# Reading a minibinder's interface with a tRNA-binding protein

The target is a tRNA-binding protein from Alphaproteobacteria: MRDSPFQVAPMTSSSKLSTSSNPTTVSYDDFQKLDVRVGTIVEAAPFPEARRPALKLLIDFGGDIGRKKSSAQITRNYQPEALVGRQVLAVVNFPPRQIGPMMSEVLTLGVPDADGEVILISPDRAVPDGGRLY

The starting design is a 94-residue helical minibinder: GDRYLLVIDQFLDFLREEAPEDKAYIKFESKQMDKIRNAKSKEEKLKLFNDAADDFHNWFMGDDGSPDYDEEDEREVRRFVRQLKDAFKKYLNQ

Structure prediction before any mutation:
């Protein structure tokens, strides 16, 4: 058997920034399987255990969803103290994932800026928390 | 003594060698290994180790939802985690 310490870090991170050669169409039903909601960041803090630089967020979605935790790789463009009160969009229906001491419950959404760093997605005006993306 | 301790030490050595910059994570995992060493039953030790190994998979792959993640890296991490769990279980029962 080949003895290699499993080389999981840095080797062949292959980023496919363009669409694949065979983009798959989806149905409206497929789109609706993702539950994307507006929430307000109520806490933000450094996440030093994360492999990539990240912040821990607590996001209030209101109503029956309530407050949920997220890990987000947004340290280049955002300071934790400036995030409190900001509305963001997040997927709320992925299975939670334990990452070190944190249970990550939602995926906070962003898009890359010109340098490939995350810019958060927010409503262009204040809206009620818990609004579903459609 | 307890041969499962060799698996714990090898895992921590692997982290120190392959991810030396990730000191907060290595410290976190070292604490999880201490909990395993101090756990009273084999069942508890096995659960705690399996949880820590799954946490390593999640830590390495990072946040979900990136279409850019490398499927080959994910497959290799999953295989590594399975091998760790199997080794721990084998040596725990010796």
């Amino acid at each position: 058997m080949r003895d290699s310490p499993f080389q999981v870090a840095p080797m062949t991170s292959s980023s496919k920034l363009s669409t694949s050669s065979n983009p798959t169409t989806v149905s409206y039903d497929d789109f609706q399987k993702l539950d994307v909601r507006v929430g307000t960041i109520v806490e933000a803090a450094p996440f030093p255990e994360a492999r990539r630089p990240a912040l821990k967020l607590l996001i209030d979605f209101g109503g029956d969803i309530g407050r949920k935790k997220s890990s987000a790789q947004i340290t280049r463009n955002y300071q934790p103290e400036a995030l409190v009160g900001r509305q963001v969009l997040a997927v709320v229906n992925f299975p939670p994932r334990q990452i070190g001491p944190m249970m990550s419950e939602v995926l906070t959404l962003g898009v890359p800026d010109a340098d490939g760093e995350v810019i958060l997605i927010s409503p262009d005006r204040a809206v009620p928390d818990g609004g579903r993306l459609y | 003594g307890d041969r499962y301790l060799l698996v714990i030490d090898q895992f921590l050595d692997f982290l120190r060698e392959e991810a030396p910059e990730d000191k907060a994570y290595i410290k976190f995992e070292s604490k999880q290994m201490d909990k395993i060493r101090n756990a009273k039953s084999k069942e508890e030790k096995l659960k705690l180790f399996n949880d820590a190994a799954d946490d390593f998979h999640n830590w390495f792959m990072g946040d979900d939802g990136s279409p850019d993640y490398d499927e080959e890296d994910e497959r290799e991490v999953r295989r590594f985690v399975r091998q760790l769990k199997d080794a721990f279980k084998k040596y725990l029962n010796q």

The site has three main parts: the target's N-terminal stretch around Phe6 and Val8, its loop from Pro48 to Arg52, and its segment from Phe94 to Leu107, with Ser71 nearby. The binder's helices 1 and 4 meet the first, while helices 2 and 3 and the loop after helix 3 span the other two.

All structures and binding outcomes here are computed predictions, not laboratory measurements. Each mutant is made from, and compared with, the best design so far, called the incumbent.

## Helix 3 and its neighbours

Q: How does Asn58→His + Asp68→Gln + Asp70→Asn change affinity for the target?

A: It is predicted to lower it sharply. Binder Asn58 lies against target Arg97 and hydrogen-bonds to the backbone of target Gln98, while the two aspartates contribute little contact. Position 58 is the natural suspect, but the mutant cannot be placed reliably, so its contacts are unknown.

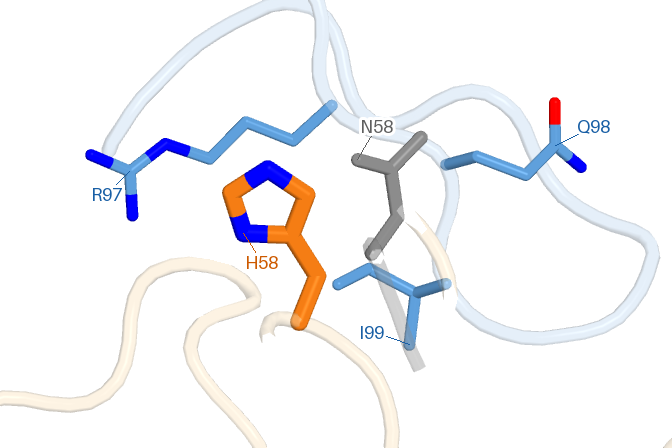
Asn58→His with target Arg97, Gln98 and Ile99, showing the old side chain in gray, the new in orange and target residues in blue. Dashes in these pictures mark polar contacts in a single prediction; the text follows the consensus of the predictions, so the two can differ.

Q: How does Trp59→His + Phe60→Tyr + Asp73→Glu alter the interaction?

A: The modelled interaction is greatly diminished, and no dependable complex emerges. Binder Trp59 normally covers target Ala50 and Arg51 and hydrogen-bonds to the backbone of target Glu49. Binder Phe60 meets target Val8 and Arg51, while Asp73 has no lasting partner. Shrinking one ring and making the other more polar may spoil this fit.

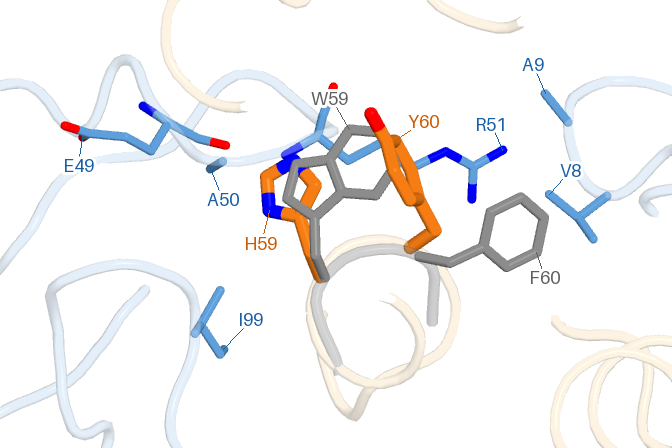
Phe60→Tyr + Trp59→His, overlaid on the earlier pose, with target Val8, Glu49, Ala50 and Arg51.

Q: Is Ala24→Glu + Asn58→His + Phe60→Tyr bad news for binding?

A: Yes, predicted binding falls. Binder Glu24 brings a negative charge near target Glu49, His58 lacks the bond to target Gln98, and Tyr60 loses target Val8 as the binder shifts. Any of these could contribute.

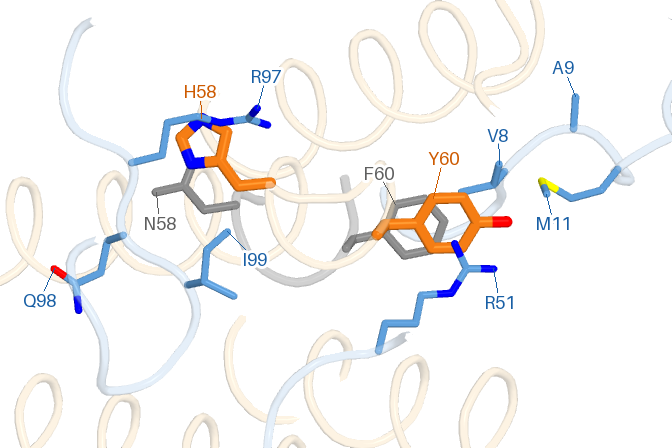
Phe60→Tyr + Asn58→His with target Val8, Arg51, Arg97 and Gln98.

Q: Does Glu18→Gly + Asp64→Pro + Gly65→Ser push affinity up or down?

A: Far down, in the prediction, with no trustworthy placement. The mutations remove the acid through which binder Asp64 forms a salt bridge with target Arg97. Backbone effects are also plausible, since glycine tends to destabilize a helix, while adding proline and removing glycine restrict a loop.

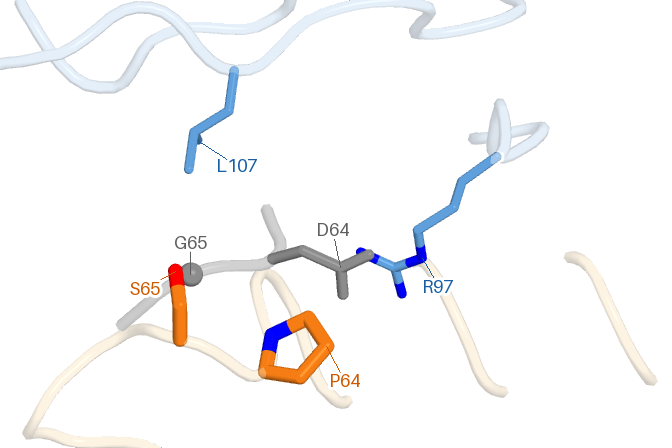
Asp64→Pro + Gly65→Ser, overlaid on the earlier pose, with target Arg97 and Leu107.

Q: Is Asp55→Asn an upgrade?

A: Yes, a large predicted upgrade, and it becomes the incumbent. Binder Asn55 keeps the contact with target Ile99 and the hydrogen bond to the backbone of target Gly100, and now also nestles against that glycine. The binder shifts, bringing its Phe14 onto target Val8. A neutral amide probably suits this uncharged patch because it can donate a hydrogen bond and costs less to take out of water than a carboxylate.

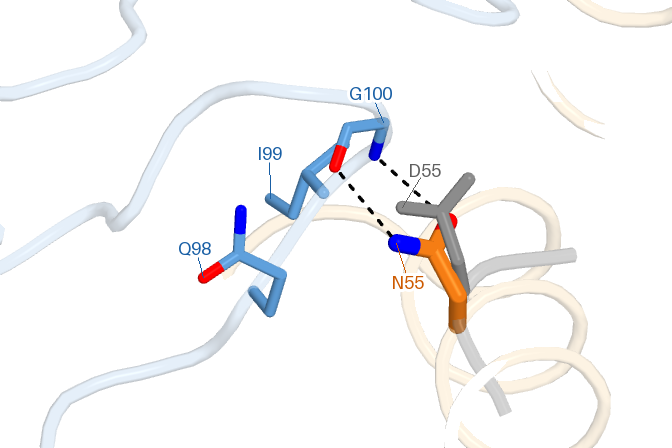
Asp55→Asn with target Gln98, Ile99 and Gly100.

Q: What does Phe14→Ser + Tyr25→Ile + Phe60→Arg do to affinity?

A: Computed affinity drops steeply. Binder Ser14 only grazes target Phe6, where phenylalanine covers both Phe6 and Val8. Binder Arg60 gives up target Val8 and puts a positive charge beside target Arg51. Position 25 makes only faint contact either way, so lost nonpolar packing and charge repulsion are the likelier causes.

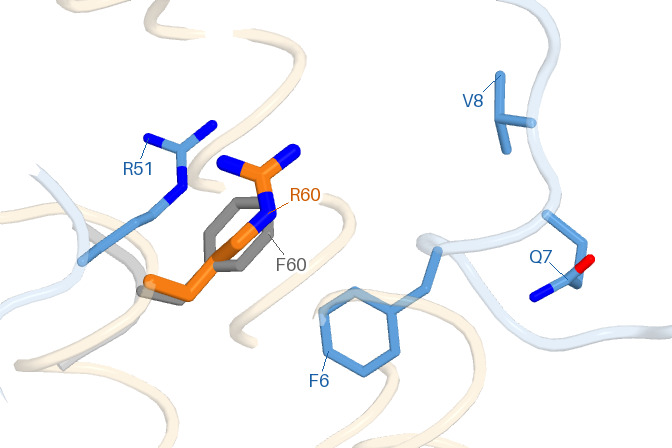
Phe60→Arg with target Phe6, Gln7, Val8 and Arg51.

Q: How does Asn58→Leu alter the interaction?

A: It is greatly diminished in the prediction, which finds no convincing arrangement. In the incumbent, binder Asn58 hydrogen-bonds to target Arg97 and the backbone of target Gln98. Leucine is similar in size, but its side chain can make neither bond, suggesting that filling the space is not enough.

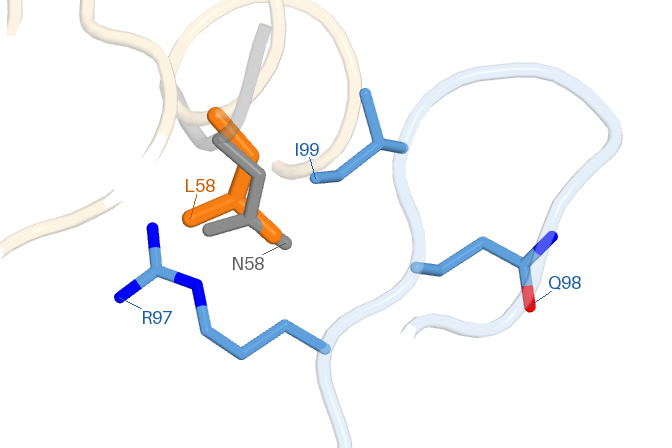
Asn58→Leu with target Arg97, Gln98 and Ile99.

## The loop after helix 3, and helix 4

Q: Is Asp63→Glu + Tyr69→Thr + Phe80→Ile bad news for binding?

A: No, it is good news: predicted binding improves, and all three mutations carry forward. Binder Glu63 keeps the hydrogen bond to target Ser71, adds others to that residue's backbone and to target Ser104, and rests against target Ile99. Binder position 80 moves from target Phe6 to Val8, while Thr69 merely brushes target Ser15. The added bonds look helpful, but no mutation can take sole credit.

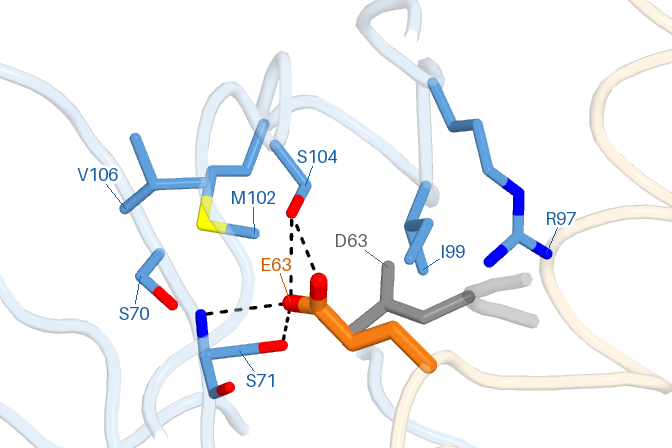
Asp63→Glu with target Ser71, Ile99 and Ser104.

Q: Which way does Asp22→Lys + Glu63→Ile + Leu84→Ala push affinity?

A: Down, as modelled. Binder Ile63 fits against target Arg97, Ile99 and Ser104 but forfeits the hydrogen bonds to the serines. Binder Ala84 still reaches target Phe6, with a smaller side chain. These changes apparently outweigh new bonds from binder Lys22 to the backbone of target Arg51 and from binder Asp64 to target Gln73.

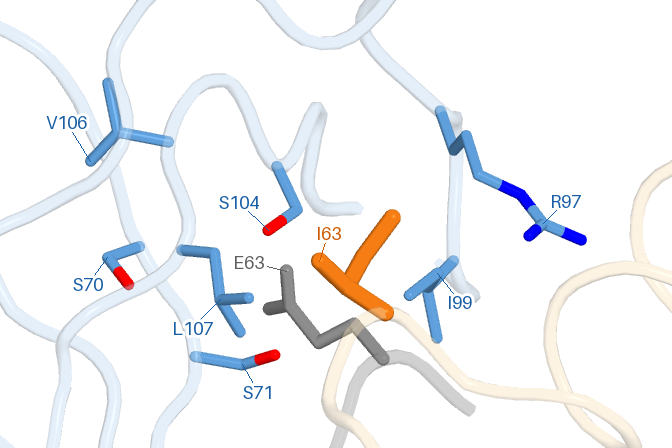
Glu63→Ile with target Ser71, Arg97, Ile99 and Ser104.

Q: Is Gln10→Lys + Glu63→Arg + Glu76→Ala an upgrade?

A: No, a severe predicted downgrade. Binder Arg63 trades the serine bonds for one to the backbone of target Pro95, and sits near the like charge of target Arg97. The binder shifts, its position 10 loses target Phe6, and its Phe14 loses target Val8. The damage may therefore involve both the polar and the nonpolar patch.

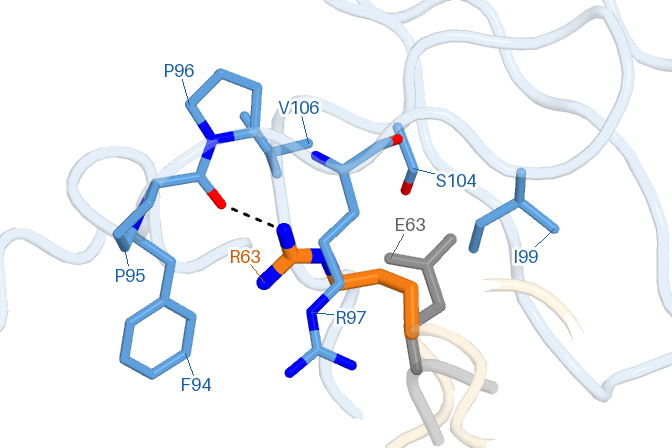
Glu63→Arg with target Pro95, Arg97 and Ser104.

Q: How does Asn55→Thr + Glu72→Tyr + Glu76→Leu change affinity?

A: It is expected to lower it greatly. Binder Thr55 still touches target Gly100 but makes no hydrogen bond, perhaps because its polar group has less reach. Binder Glu63 also loses its bond to the backbone of target Ser71. A new contact between binder Tyr72 and target Thr12 evidently does not compensate.

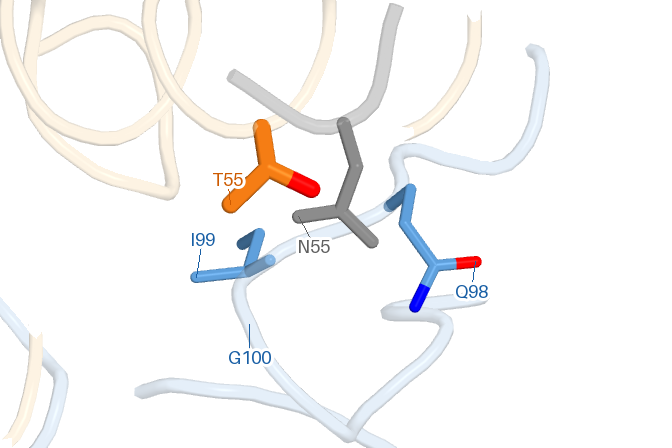
Asn55→Thr with target Gln98, Ile99 and Gly100.

Q: What effect does Asp64→Tyr have on the interaction?

A: The predicted interaction is about the same, so the incumbent stays. Binder Asp64 by now only skims target Arg52. Tyrosine lies against target Phe94 and Arg97 and hydrogen-bonds to the backbone of target Pro95. The contacts do not explain why this brings no gain.

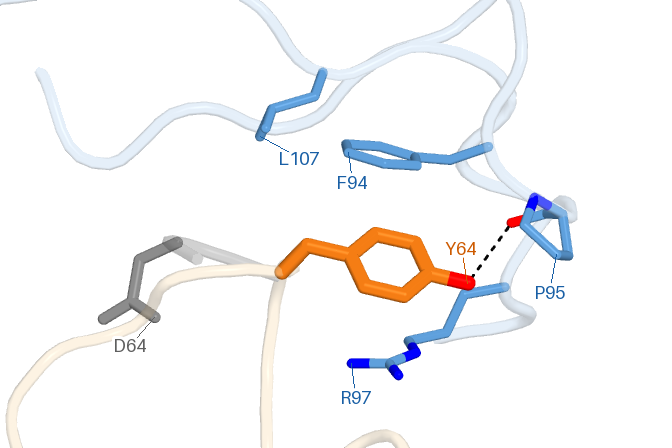
Asp64→Tyr, with the old binder overlaid on the new pose, beside target Phe94, Pro95, Arg97 and Leu107.

## Around the target's Glu49, Arg52 and Gly100

Q: Is Tyr25→Arg bad news for binding?

A: Yes, predicted binding is far weaker, and the binder's position becomes uncertain. Binder Tyr25 leans on target Glu49, so an opposite charge might seem attractive. The result suggests that the ring offers packing or structural support that a flexible arginine cannot replace.

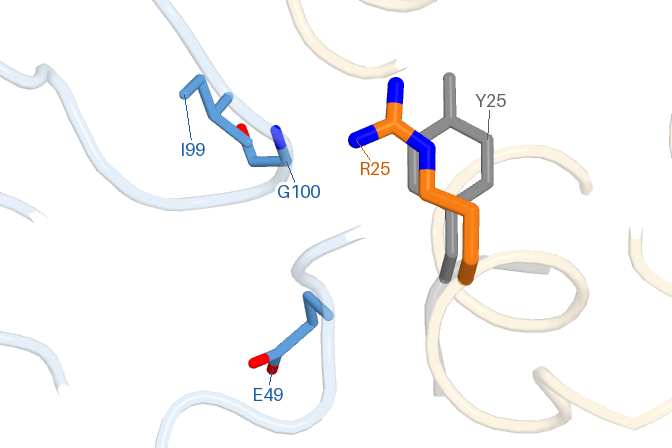
Tyr25→Arg with target Glu49, Ile99 and Gly100.

Q: Does Asp68→Leu move affinity up or down?

A: Down, by the computation. Both side chains make only glancing contact with target Arg52, so direct contacts leave this unexplained. Aspartate may offer a longer-range attraction to that arginine, or simply suit the binder's loop better.

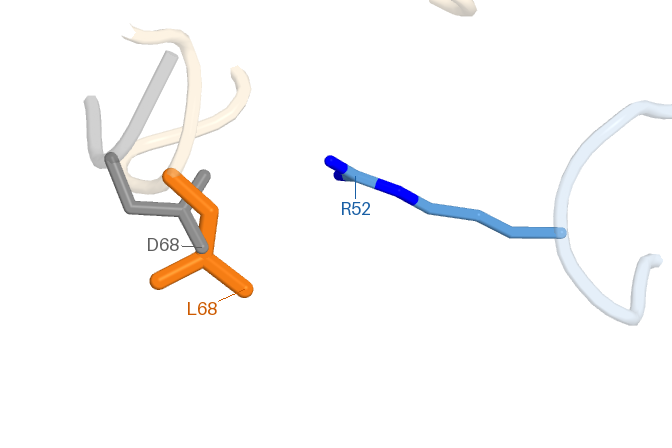
Asp68→Leu, with the old binder overlaid on the new pose, beside target Arg52.

Q: Is Phe28→Tyr + Glu63→Asp + Asp64→Tyr an upgrade?

A: Yes, a predicted upgrade, and this mutant becomes the incumbent. Binder Tyr28 keeps the ring against target Gly100 and Pro101 and adds a hydrogen bond to the Gly100 backbone. Binder Asp63 still bonds to target Ser71 and Ser104, though no longer to the Ser71 backbone. Binder Tyr64 spreads across target Phe94, Pro95, Arg97 and Leu107 and bonds to the Pro95 backbone. Nearby, binder Ser66 and Pro67 engage target Gln73 and Arg52, respectively. Since Asp64→Tyr alone is neutral, the gain seems to need at least one of its companions.

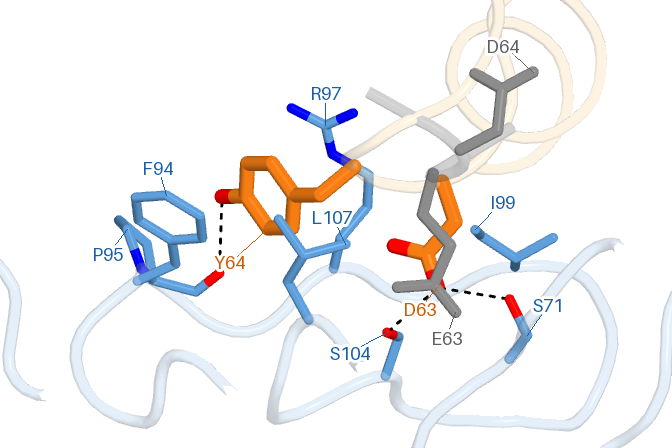
Glu63→Asp + Asp64→Tyr with target Ser71, Phe94, Pro95, Arg97, Ser104 and Leu107.

Q: How does Tyr25→Asn + Tyr28→His + Leu84→Val change affinity?

A: Predicted affinity falls a long way, leaving no reliable complex to inspect. All three mutations shrink binder side chains that touch the target: Tyr25 at target Glu49, Tyr28 at target Gly100 and Pro101, and Leu84 at target Phe6. Lost packing is plausible, though the blame cannot be apportioned.

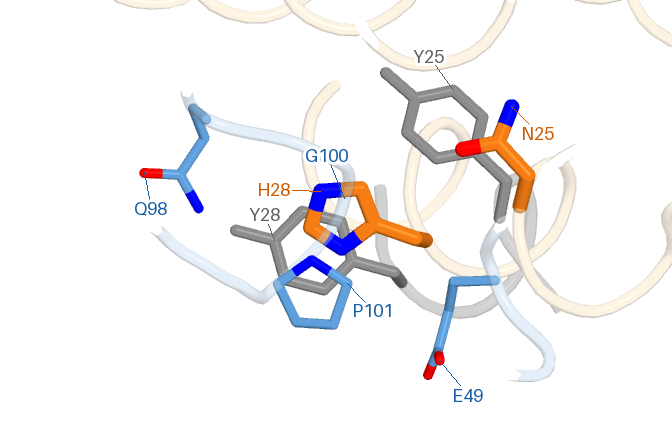
Tyr28→His + Tyr25→Asn with target Glu49, Gln98, Gly100 and Pro101.

Q: How does Asn55→Tyr alter the interaction?

A: The modelled interaction is diminished. Binder Tyr55 settles against target Gln98, and the hydrogen bond to target Gly100 disappears. The binder shifts, its Phe60 gaining target Pro5 and its Ile80 losing target Val8. The ring is probably too bulky to reproduce asparagine's geometry.

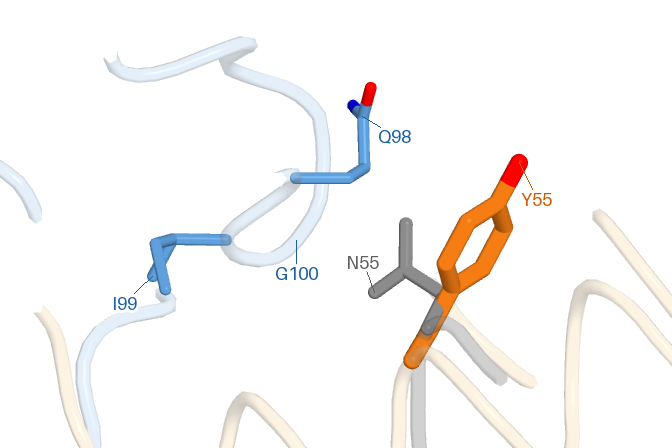
Asn55→Tyr with target Gln98, Ile99 and Gly100.

## The whole interface

The best design overall carries Phe28→Tyr + Asp55→Asn + Asp64→Tyr + Tyr69→Thr + Phe80→Ile, with position 63 back at aspartate. It is predicted to bind far better than the starting design, with a confidently modelled interface.

Its sequence is: GDRYLLVIDQFLDFLREEAPEDKAYIKYESKQMDKIRNAKSKEEKLKLFNDAADNFHNWFMGDYGSPDTDEEDEREVRRIVRQLKDAFKKYLNQ

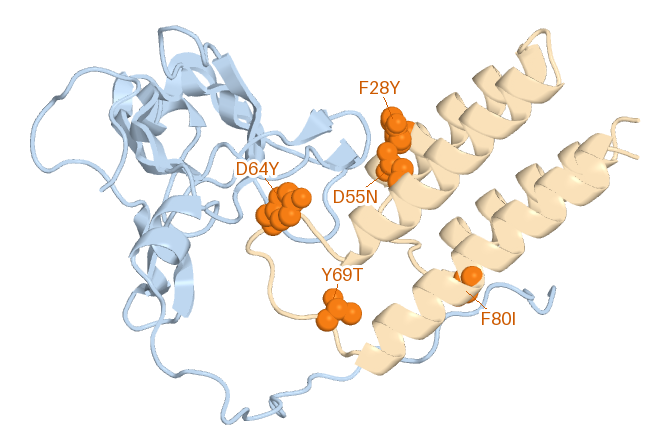
The whole final complex, with the target in pale blue, the binder in pale orange and side chains that differ from the start as orange spheres.

What does this target want from a binder? Along its backbone at Gly100 and Gln98, the predictions favor small, neutral amides: binder Asn55 and Asn58, both supported by single mutations. They favor an acid at binder position 63, hydrogen-bonding to target Ser71 and Ser104, although that evidence comes from combined mutations.

Around this polar centre, the favored design places aromatic rings. Binder Tyr25, Trp59 and Phe60 line the target's Glu49 to Arg51, Tyr28 covers target Gly100 and Pro101, and Tyr64, neutral on its own, lies by target Phe94. The target's Phe6 and Val8 are met by nonpolar binder side chains at positions 14, 80 and 84.

The predictions disfavor leucine at binder positions 58 and 68, arginine at 25, and aspartate or tyrosine at 55. They also go against combinations that shrink the packing residues, put an acid at 24 near target Glu49, or place arginine at 60 or 63 beside target Arg51 or Arg97.